Designing an antibody against ribosomal protein bS16

The target is the bacterial small ribosomal subunit protein bS16: MAVRIRFARHGRKKSPFYRLVVADSRSPRDGKFIELIGTYNPMTDPAELKVNEERALYWLKQGATPSDTARAVLKKTGVWEKFEAEKA

The starting antibody Fv, with each chain numbered sequentially: VH: QVQLVQSGAEMKKPGSSVKVSCKASGGSVNEFKTDWVRQAPGQGLEWMGGIFLIFDLLKYAEKFQGRLTITADRATNTAYMELSSLRFEDTAIYYCARSDGDDYSEDVFAYWGQGTLVTVSS VL: DIVMTQSPLSLPVTPGEPASISCRSNQSLQDRSGENLLNWYLQRPGQSPQVLIYFVSNRLPGVPDRFSGSGSGTDFTLKISRVEAEDVGVYYCMQSSEYPYTFGPGTKVDIK

Predicted starting complex, target first:
Amino acid sequence: MAVRIRFARHGRKKSPFYRLVVADSRSPRDGKFIELIGTYNPMTDPAELKVNEERALYWLKQGATPSDTARAVLKKTGVWEKFEAEKA
Amino acid sequence: QVQLVQSGAEMKKPGSSVKVSCKASGGSVNEFKTDWVRQAPGQGLEWMGGIFLIFDLLKYAEKFQGRLTITADRATNTAYMELSSLRFEDTAIYYCARSDGDDYSEDVFAYWGQGTLVTVSS
Amino acid sequence: DIVMTQSPLSLPVTPGEPASISCRSNQSLQDRSGENLLNWYLQRPGQSPQVLIYFVSNRLPGVPDRFSGSGSGTDFTLKISRVEAEDVGVYYCMQSSEYPYTFGPGTKVDIK
């Protein structure tokens, strides 16, 4: 199964709120996802970012591919660096 | 429905700079990644770089590093590219393109601007 | 940089006949999850490019089912089952597996 880590937009048009999700790469349009592993609210100052590190690491180790935005967020939280270190 | 409208054609001399704007109507531009792609006369497409402001994502193709600046203005729903130290080979149509990043991929360019012709001549 | 090639570079076609366009990369476009990050665009004369197919075989809404994509790894194909007049233009494959994103040189489809 091709599994991706990506953001899914949730919330109102003028007040976006994002979910960091694990989803099948071939079914992103129907909004289905396998697991919610974080949230991102860009409307706060500073922006509010929550990532479940344990679940993110689990899925990365299972071969899930983060989108460019998801990878950027995982780097900001230190999860990506931890994944790279544990891979070695 | 998102519509991307770019600034008008530019005539530039070698060594100068050009700034091209890309304004979205409908939807919020700053919630989607904006990429810049150029096409020299009679040639193919060349990706230059992209920005996704709210995720602090900013990428440039290495050949443009140091000459290309991509920015976005959330308040006006406008993305910009500025290319400096222009050369004759920079003559091209410059396109902005957007992905619908929350449904499938940030790298699928679903919406394109009309293109901006930049001509570099002495 | 990933180098993309296409063949043929020029493809004259008779309306109603099939057409096939090959796209090749110099390294695998398959990501860690097994997905191949290869997209197809059409640029009609005088127009901006438009995406037809993402991730090898997924048609965008509004793209006719006469367009189909296939392939994996380094070898990909776009097929048009019955070419129509509106299909004239230049077809580009594009990889997004790593930066910088790169396009193939284009295949010009024209009515002969």
């Amino acid at each position: 199964m091709a599994v991706r880590i990506r953001f899914a937009r949730h919330g109102r048009k003028k007040s976006p709120f994002y979910r960091l999700v694990v989803a099948d790469s071939r079914s992103p349009r129907d909004g289905k996802f396998i697991e919610l592993i974080g949230t991102y609210n860009p409307m706060t100052d500073p922006a509010e970012l929550k990532v479940n590190e344990e679940r993110a690491l689990y899925w990365l180790k299972q071969g899930a591919t983060p989108s460019d935005t998801a990878r950027a967020v995982l780097k900001k939280t230190g999860v990506w660096e931890k994944f790279e270190a544990e891979k070695a | 429905q998102v519509q991307l409208v770019q600034s008008g054609a530019e005539m530039k001399k070698p060594g100068s700079s050009v700034k091209v704007s890309c304004k979205a109507s409908g939807g919020s531009v700053n919630e989607f990644k904006t990429d810049w792609v150029r096409q020299a006369p009679g040639q193919g497409l060349e990706w230059m770089g992209g920005i996704f402001l709210i995720f602090d994502l900013l990428k440039y193709a290495e050949k443009f590093q140091g000459r290309l600046t991509i920015t976005a203005d959330r308040a006006t729903n406008t993305a910009y590219m500025e290319l400096s130290s222009l050369r004759f080979e920079d003559t091209a149509i410059y396109y902005c393109a957007r992905s619908d990043g929350d449904d499938y991929s940030e790298d699928v360019f679903a919406y394109w601007g009309q293109g901006t012709l930049v001509t570099v001549s002495s | 940089d990933i180098v993309m090639t296409q063949s043929p570079l020029s493809l004259p076609v008779t309306p109603g006949e099939p057409a096939s366009i090959s796209c090749r990369s110099n390294q695998s476009l398959q990501d860690r999850s097994g997905e191949n990050l290869l997209n197809w665009y059409l640029q009609r004369p005088g127009q901006s490019p438009q995406v037809l197919i993402y991730f090898v075989s997924n048609r965008l809404p509004g793209v006719p089912d006469r367009f189909s994509g296939s392939g994996s790894g380094t070898d990909f194909t776009l097929k048009i089952s019955r070419v129509e007049a509106e299909d004239v233009g230049v077809y580009y494959c594009m990889q997004s597996s790593e930066y910088p994103y790169t396009f193939g040189p284009g295949t010009k489809v024209d009515i002969k």

All structures and binding outcomes here are predictions from a computer model, and none has been measured.

1. What happens with heavy D56E? The mutant ranks about the same as the starting design. The model cannot place the starting antibody on the target with confidence, so there are no earlier contacts to compare. In the mutant, heavy E56 in CDR-H2 forms a salt bridge with K76 on a target helix. Glutamate keeps aspartate's charge and adds a little reach, but that brings no clear gain, and the starting design remains the parent.

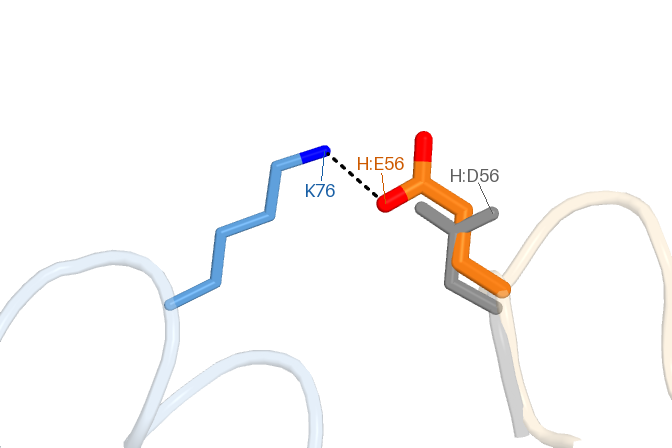
Heavy D56E beside target K76, with the old side chain in gray, the new one in orange and the target in blue. These views use one predicted model apiece and draw its polar contacts as dashes; only those that persist from model to model count as bonds in the text.

2. How does heavy V29Q + E31D fare? This pair in CDR-H1 gives a better predicted binder. Where the parent had no reliable pose, heavy Q29 now lies against target R9, while heavy D31 rests on target P16 and makes a backbone hydrogen bond to target Y18. A polar glutamine and a short acid plausibly suit the surroundings of an arginine, though their contributions cannot be separated. Both mutations enter the parent.

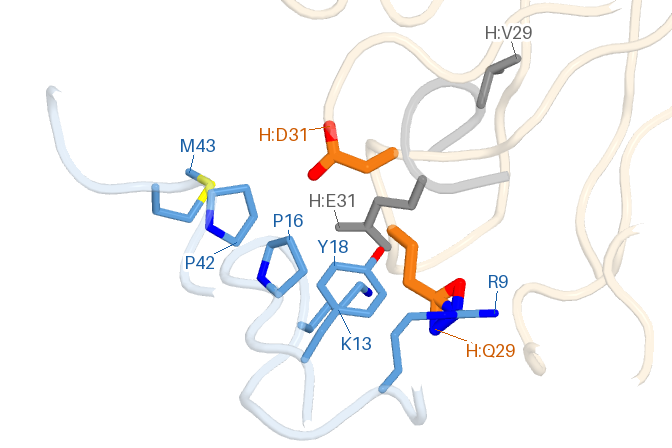
Heavy V29Q + E31D with target R9, K13, P16, Y18, P42 and M43.

3. What does heavy F55L + light R32S do? It ranks worse. In the parent, heavy F55 in CDR-H2 sits in a largely hydrophobic patch formed by target F7, Y18, Y40, T69 and V73. Light R32 in CDR-L1 hydrogen-bonds to the backbone of target L60 and A64 and lies along G63, T65 and F83. With both side chains shortened, the model no longer settles on a pose. Either could have been an anchor, and the parent keeps both.

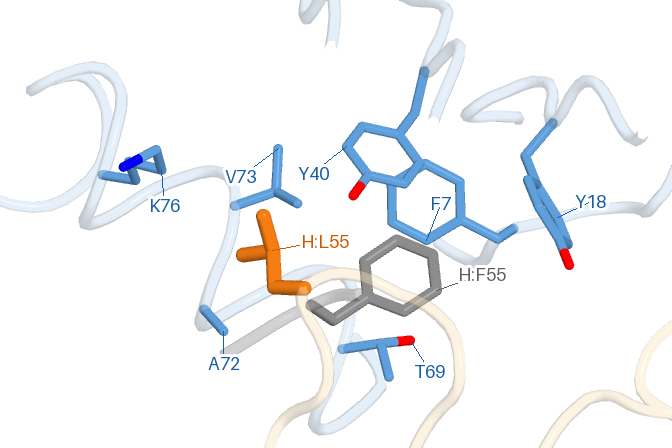
Heavy F55L among target F7, Y18, Y40, T69, A72, V73 and K76.

4. And light S33P on its own? By the model, this design is far less likely to bind. Light S33 in CDR-L1 hydrogen-bonds to target T65, partly through backbone, and the proline mutant has no dependable pose. Proline lacks both a hydroxyl and a backbone NH, and it restricts the loop's shape, so it probably disrupts this close fit between loops. Serine stays.

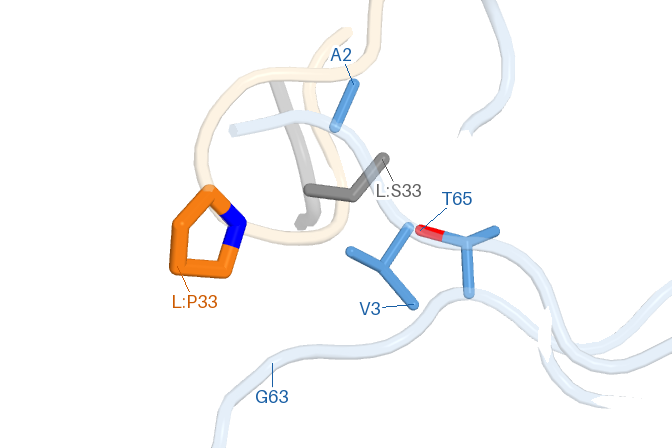
Light S33P next to target A2, V3, G63 and T65.

5. Where does heavy I54L + S105H lead? The modelled interface improves. Heavy L54 in CDR-H2 does what isoleucine did, packing against target Y18 and P42 with a backbone hydrogen bond to Y40. In CDR-H3, heavy S105 had no consistent partner, and the larger histidine just grazes target R6 and S25. Such small differences do not clearly explain the gain. Both mutations are carried forward.

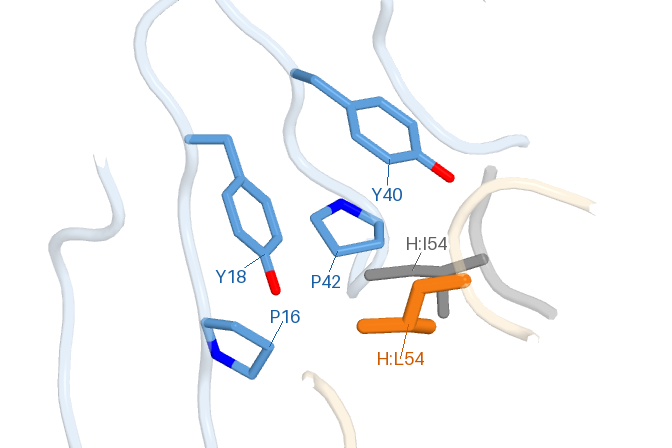
Heavy I54L with target P16, Y18, Y40 and P42.

6. What comes of heavy N30D + F55L? The result is a poorer predicted binder. Heavy N30 in CDR-H1 only brushed target K14, P16 and M43, whereas aspartate forms a salt bridge with target R9. Heavy L55 still meets target F7, Y40, T69 and V73 but misses Y18. Nearby, heavy L57 gains contact with target A72, while heavy D31 leaves target P16 and heavy D56 loses its salt bridge to target K76. Light E35 also slips off target S25. Both designs carrying heavy F55L have now fallen back, which suggests that the aromatic ring fills this patch better, although neither isolates it. The parent is unchanged.

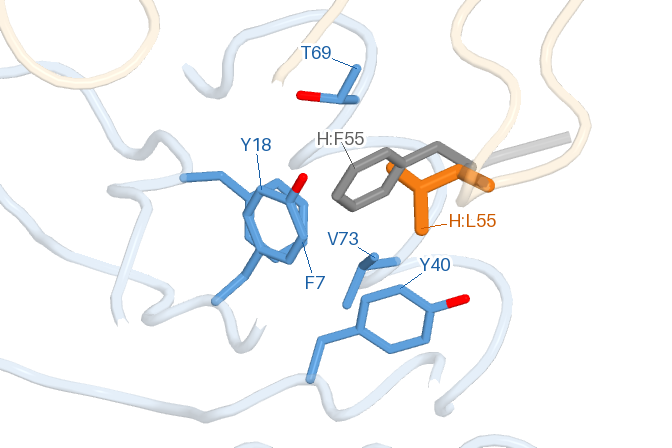
Heavy F55L against target F7, Y18, Y40, T69 and V73.

7. How does the model treat heavy E106G + light S33I + N58Y + Y99T? It ranks the combination far worse and finds no convincing pose. In the parent, heavy E106 in CDR-H3 hydrogen-bonds to target S67 and T69 and to the backbone of D68 and T69. An acid can cap the exposed NH groups at the start of a helix, which may be why it fits despite the like charge of target D68. Glycine cannot do this. Isoleucine also crowds light position 33, where serine made backbone hydrogen bonds with target G63 and T65. Light Y99 had hydrogen-bonded to target D68, and light N58 only skimmed target R26. The blame cannot be apportioned, and none of these mutations is kept.

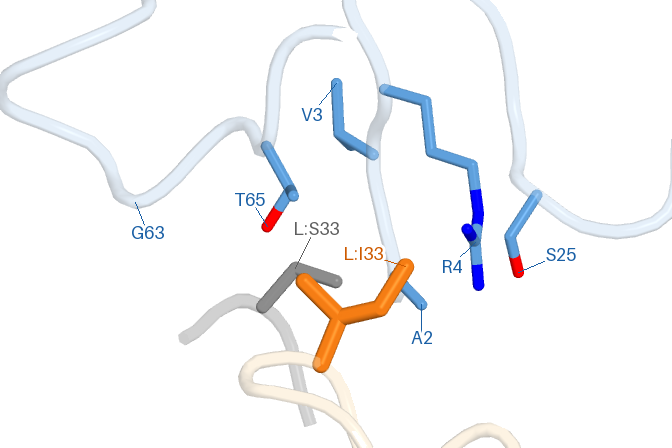
Light S33I near target A2, V3, R4, S25, G63 and T65.

8. What is the effect of light N58M? It is computed to be favorable. Asparagine at this CDR-L2 position hardly reached target R26, but methionine packs against it. Light F55 and light S57 also gain hydrogen bonds to that arginine, the former through backbone, while light E35 loses its packing on target S25. A flexible, nonpolar side chain can lie along an arginine's hydrocarbon stem, and here it may help the whole loop settle. Light M58 joins the parent.

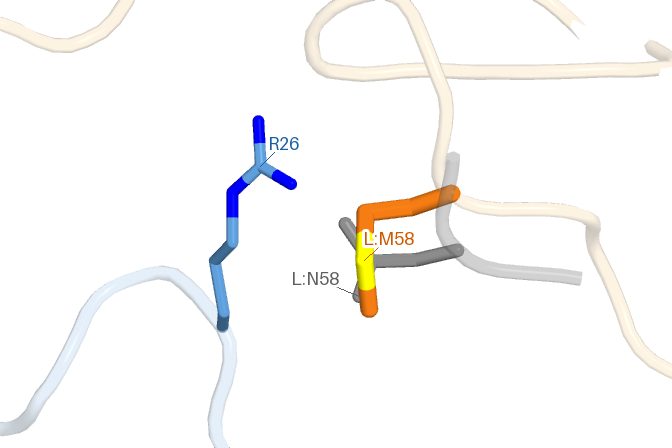
Light N58M alongside target R26.

9. What about heavy D102N + Y104F + E106N + light R32S? The modelled interface deteriorates. In CDR-H3, heavy N102 loses aspartate's faint contact with target F7. Heavy F104 stays on target R6 but, lacking tyrosine's hydroxyl, no longer hydrogen-bonds to the backbone of target S27 and R29. Heavy N106 gives up glutamate's hydrogen bonds and only grazes target T69. Light S32 finds hydrogen bonds to target G63 and T65 but lacks arginine's reach to L60, A64 and F83. The salt bridge from heavy D100 to target R29 goes too. These similar-looking side chains apparently cannot stand in for the originals, at least together, and the parent stands.

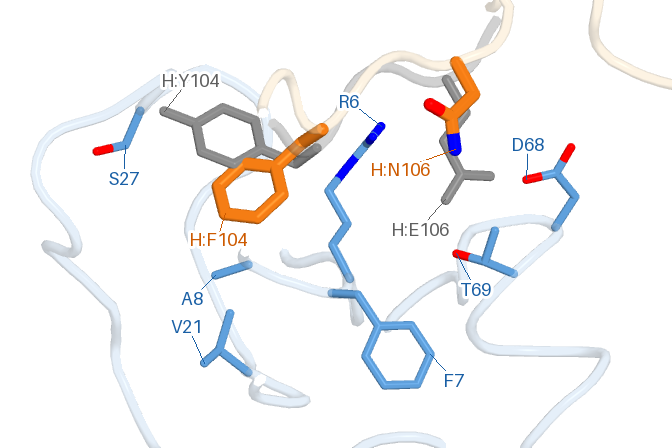
Heavy Y104F + E106N with target R6, F7, A8, V21, S27, D68 and T69.

10. How does light E35V + M58Y turn out? This is a much poorer predicted binder. Light E35 in CDR-L1 had a hydrogen bond to target S25 and a salt bridge with target R26. Valine can make neither and only skims target A2 and S25. Light Y58 still packs on target R26, as methionine did. Elsewhere, light D31 loses its salt bridge with target R4, light S33 its backbone hydrogen bond to target T65, and light F55 its packing on target S25. The missing acid is a likely cause, though the bulky tyrosine may contribute. Neither mutation is retained.

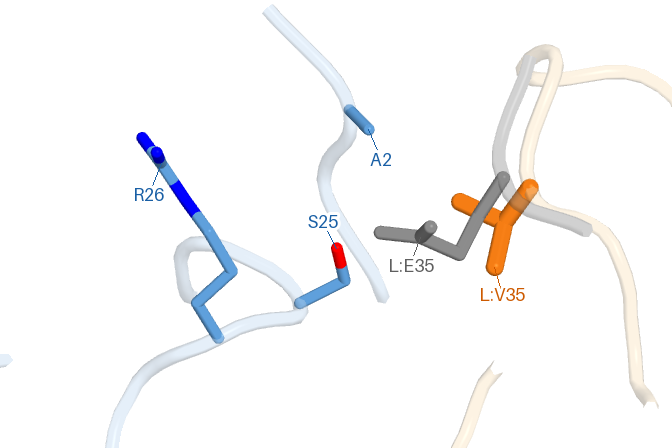
Light E35V facing target A2, S25 and R26.

11. What follows from light E35I + Y99H? The design is less likely to bind, by the model. Light I35 packs on target A2 and S25 but cannot replace glutamate's polar bonds, and light H99 in CDR-L3 loses tyrosine's hydrogen bond to target D68. Heavy L54 gains packing on target Y18, and light S33 trades its backbone bond with target T65 for a bond to the backbone of target V3. Light D31 again loses its salt bridge to target R4, and light F55 its hydrogen bond to target R26. The echo of round 10 suggests that light E35 helps hold its neighbors in place. The parent stays as it is.

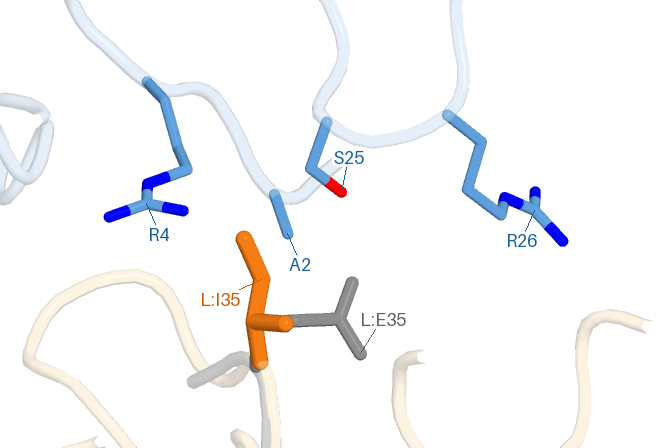
Light E35I with target A2, R4, S25 and R26.

12. Where does heavy D100Q + Y104W + light L37Q + Y101T land? It ranks worse than the parent. Heavy Q100 turns a salt bridge with target R29 into a hydrogen bond. Heavy W104, like phenylalanine earlier, keeps target R6 but loses the bonds to the backbone of S27 and R29. Light position 37 remains at the edge of target R4, and light T101 seems too short to reach target D68, to which tyrosine hydrogen-bonded. Light S33 gains a hydrogen bond to target T65, while heavy D31 loses one to target Y18. The scattered polar losses may add up, and all four mutations are dropped.

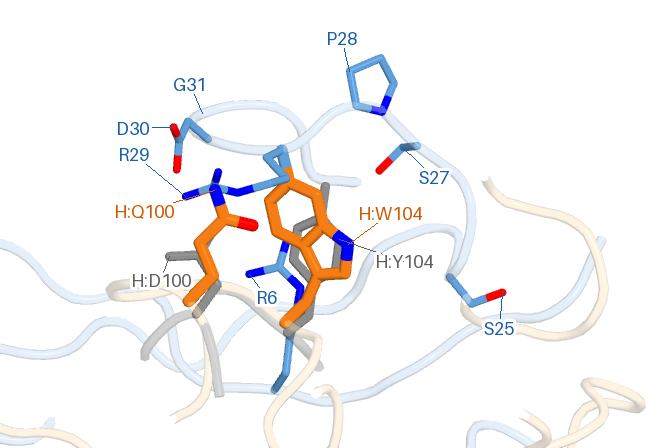
Heavy D100Q + Y104W near target R6, S25 and S27 through G31.

13. What does heavy G27E + G101P + D107I + light Y99Q bring? The set is computed to be favorable. Heavy G27 in CDR-H1 scarcely met target K13, and glutamate now forms a salt bridge with it. Heavy P101 brushes target F7, Y18 and T69, where glycine had no steady contact, and may stiffen CDR-H3. Heavy position 107 has no lasting partner before or after. Heavy H105 now packs on target R4 and R6, and heavy L57 on target T69. In exchange, heavy D100 loses its salt bridge with target R29, heavy Y104 leaves target R6, and light Q99 gives up the hydrogen bond to target D68. Those contacts are evidently dispensable in this setting. No single mutation can take the credit, and all four pass into the parent.

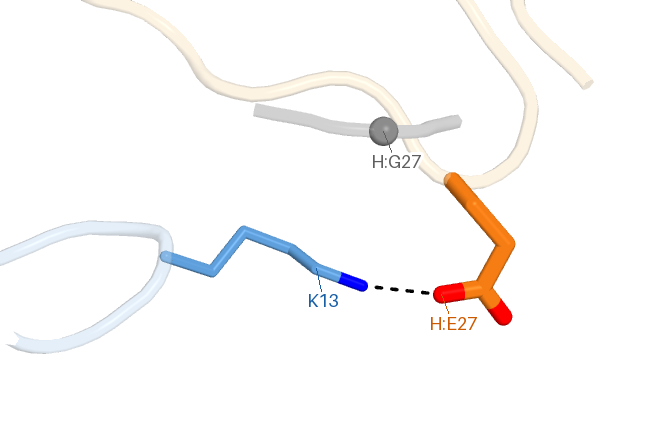
Heavy G27E beside target K13.

14. What happens with heavy E106V + light F55L? The modelled interface deteriorates sharply. Heavy V106 abandons the hydrogen bonds around target S67, D68 and T69 and rests on target R4 instead. In CDR-L2, light F55 packed on target R4 and S25 and made a backbone hydrogen bond to R26, but leucine keeps only S25. Losing the helix cap and the ring together probably unseats the antibody, and the parent keeps both.

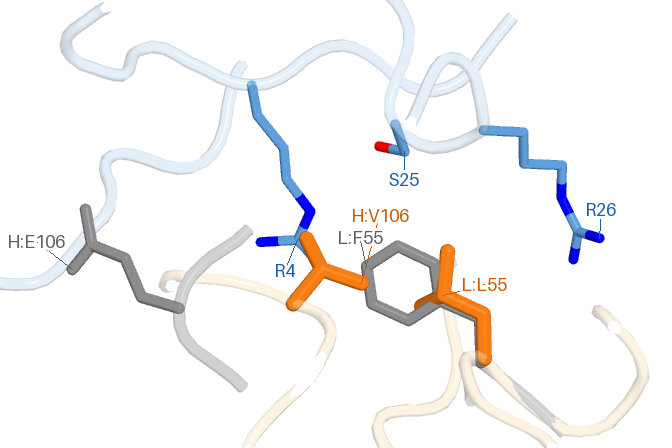
Heavy E106V + light F55L with target R4, S25 and R26, the old binder laid onto the new pose.

15. And heavy L57F + E106Y + light R32G + F55L? This design ranks far worse, with no pose the model trusts. In the parent, heavy L57 lies on the target helix at D68, T69 and A72, where phenylalanine may be too bulky. Tyrosine removes the capping acid at heavy 106, glycine removes light R32's long reach across the target's L60 to T65 stretch, and light F55 loses its ring again. Any of these could matter, and none is kept.

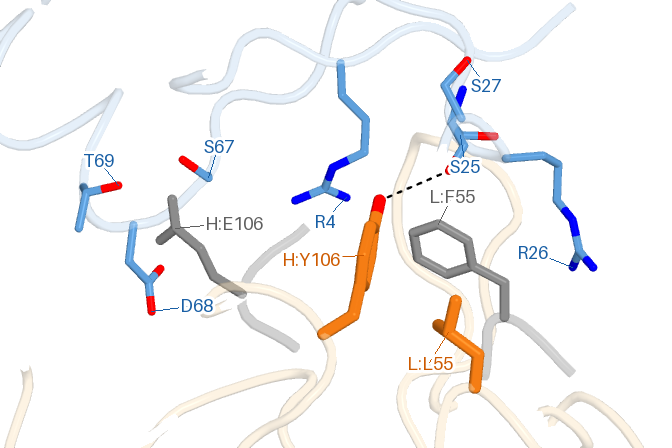
Heavy E106Y + light F55L with target R4, S25, R26, S27, S67, D68 and T69.

The best design is the one from round 13, which ranks far better than the start and has a confidently predicted interface. It carries heavy G27E + V29Q + E31D + I54L + G101P + S105H + D107I and light N58M + Y99Q: VH: QVQLVQSGAEMKKPGSSVKVSCKASGESQNDFKTDWVRQAPGQGLEWMGGIFLLFDLLKYAEKFQGRLTITADRATNTAYMELSSLRFEDTAIYYCARSDPDDYHEIVFAYWGQGTLVTVSS VL: DIVMTQSPLSLPVTPGEPASISCRSNQSLQDRSGENLLNWYLQRPGQSPQVLIYFVSMRLPGVPDRFSGSGSGTDFTLKISRVEAEDVGVYYCMQSSEQPYTFGPGTKVDIK

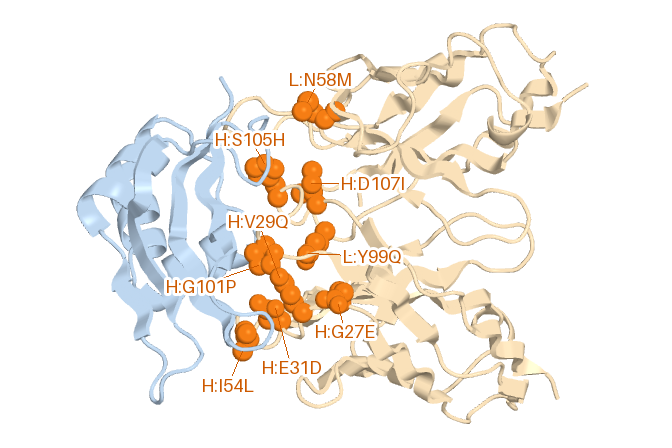
The final complex, with the target in pale blue, the binder in pale orange and the side chains that differ from the start as orange spheres.

The predictions favor a binder that meets this target's basic residues with acids. Heavy E27, D31, D56 and D103 pair with target K13, R9, K76 and R29, respectively, and light D31 and E35 with target R4 and R26. The acidic target D68 takes heavy K33 and the hydroxyl of light Y101. Beside it, the start of the helix appears to want a glutamate at heavy 106, since every design that replaced it fell back, though always with other mutations.

The model also favors an aromatic ring at heavy 55 in the patch around target F7, Y18 and Y40, flanked by leucines at heavy 54 and 57. Target R4, S25 and R26 are served by light F55, light M58 and heavy H105, and the target's G63 to T65 loop by a long arginine at light 32 and a small serine at light 33.

The clearest thing to avoid is proline at light 33. Hydrophobic replacements for light E35 and leucine in place of either chain's F55 also look unfavorable, though they were only seen in combinations. A new salt bridge alone does not ensure better predicted binding, so additions are best made with these central contacts left intact.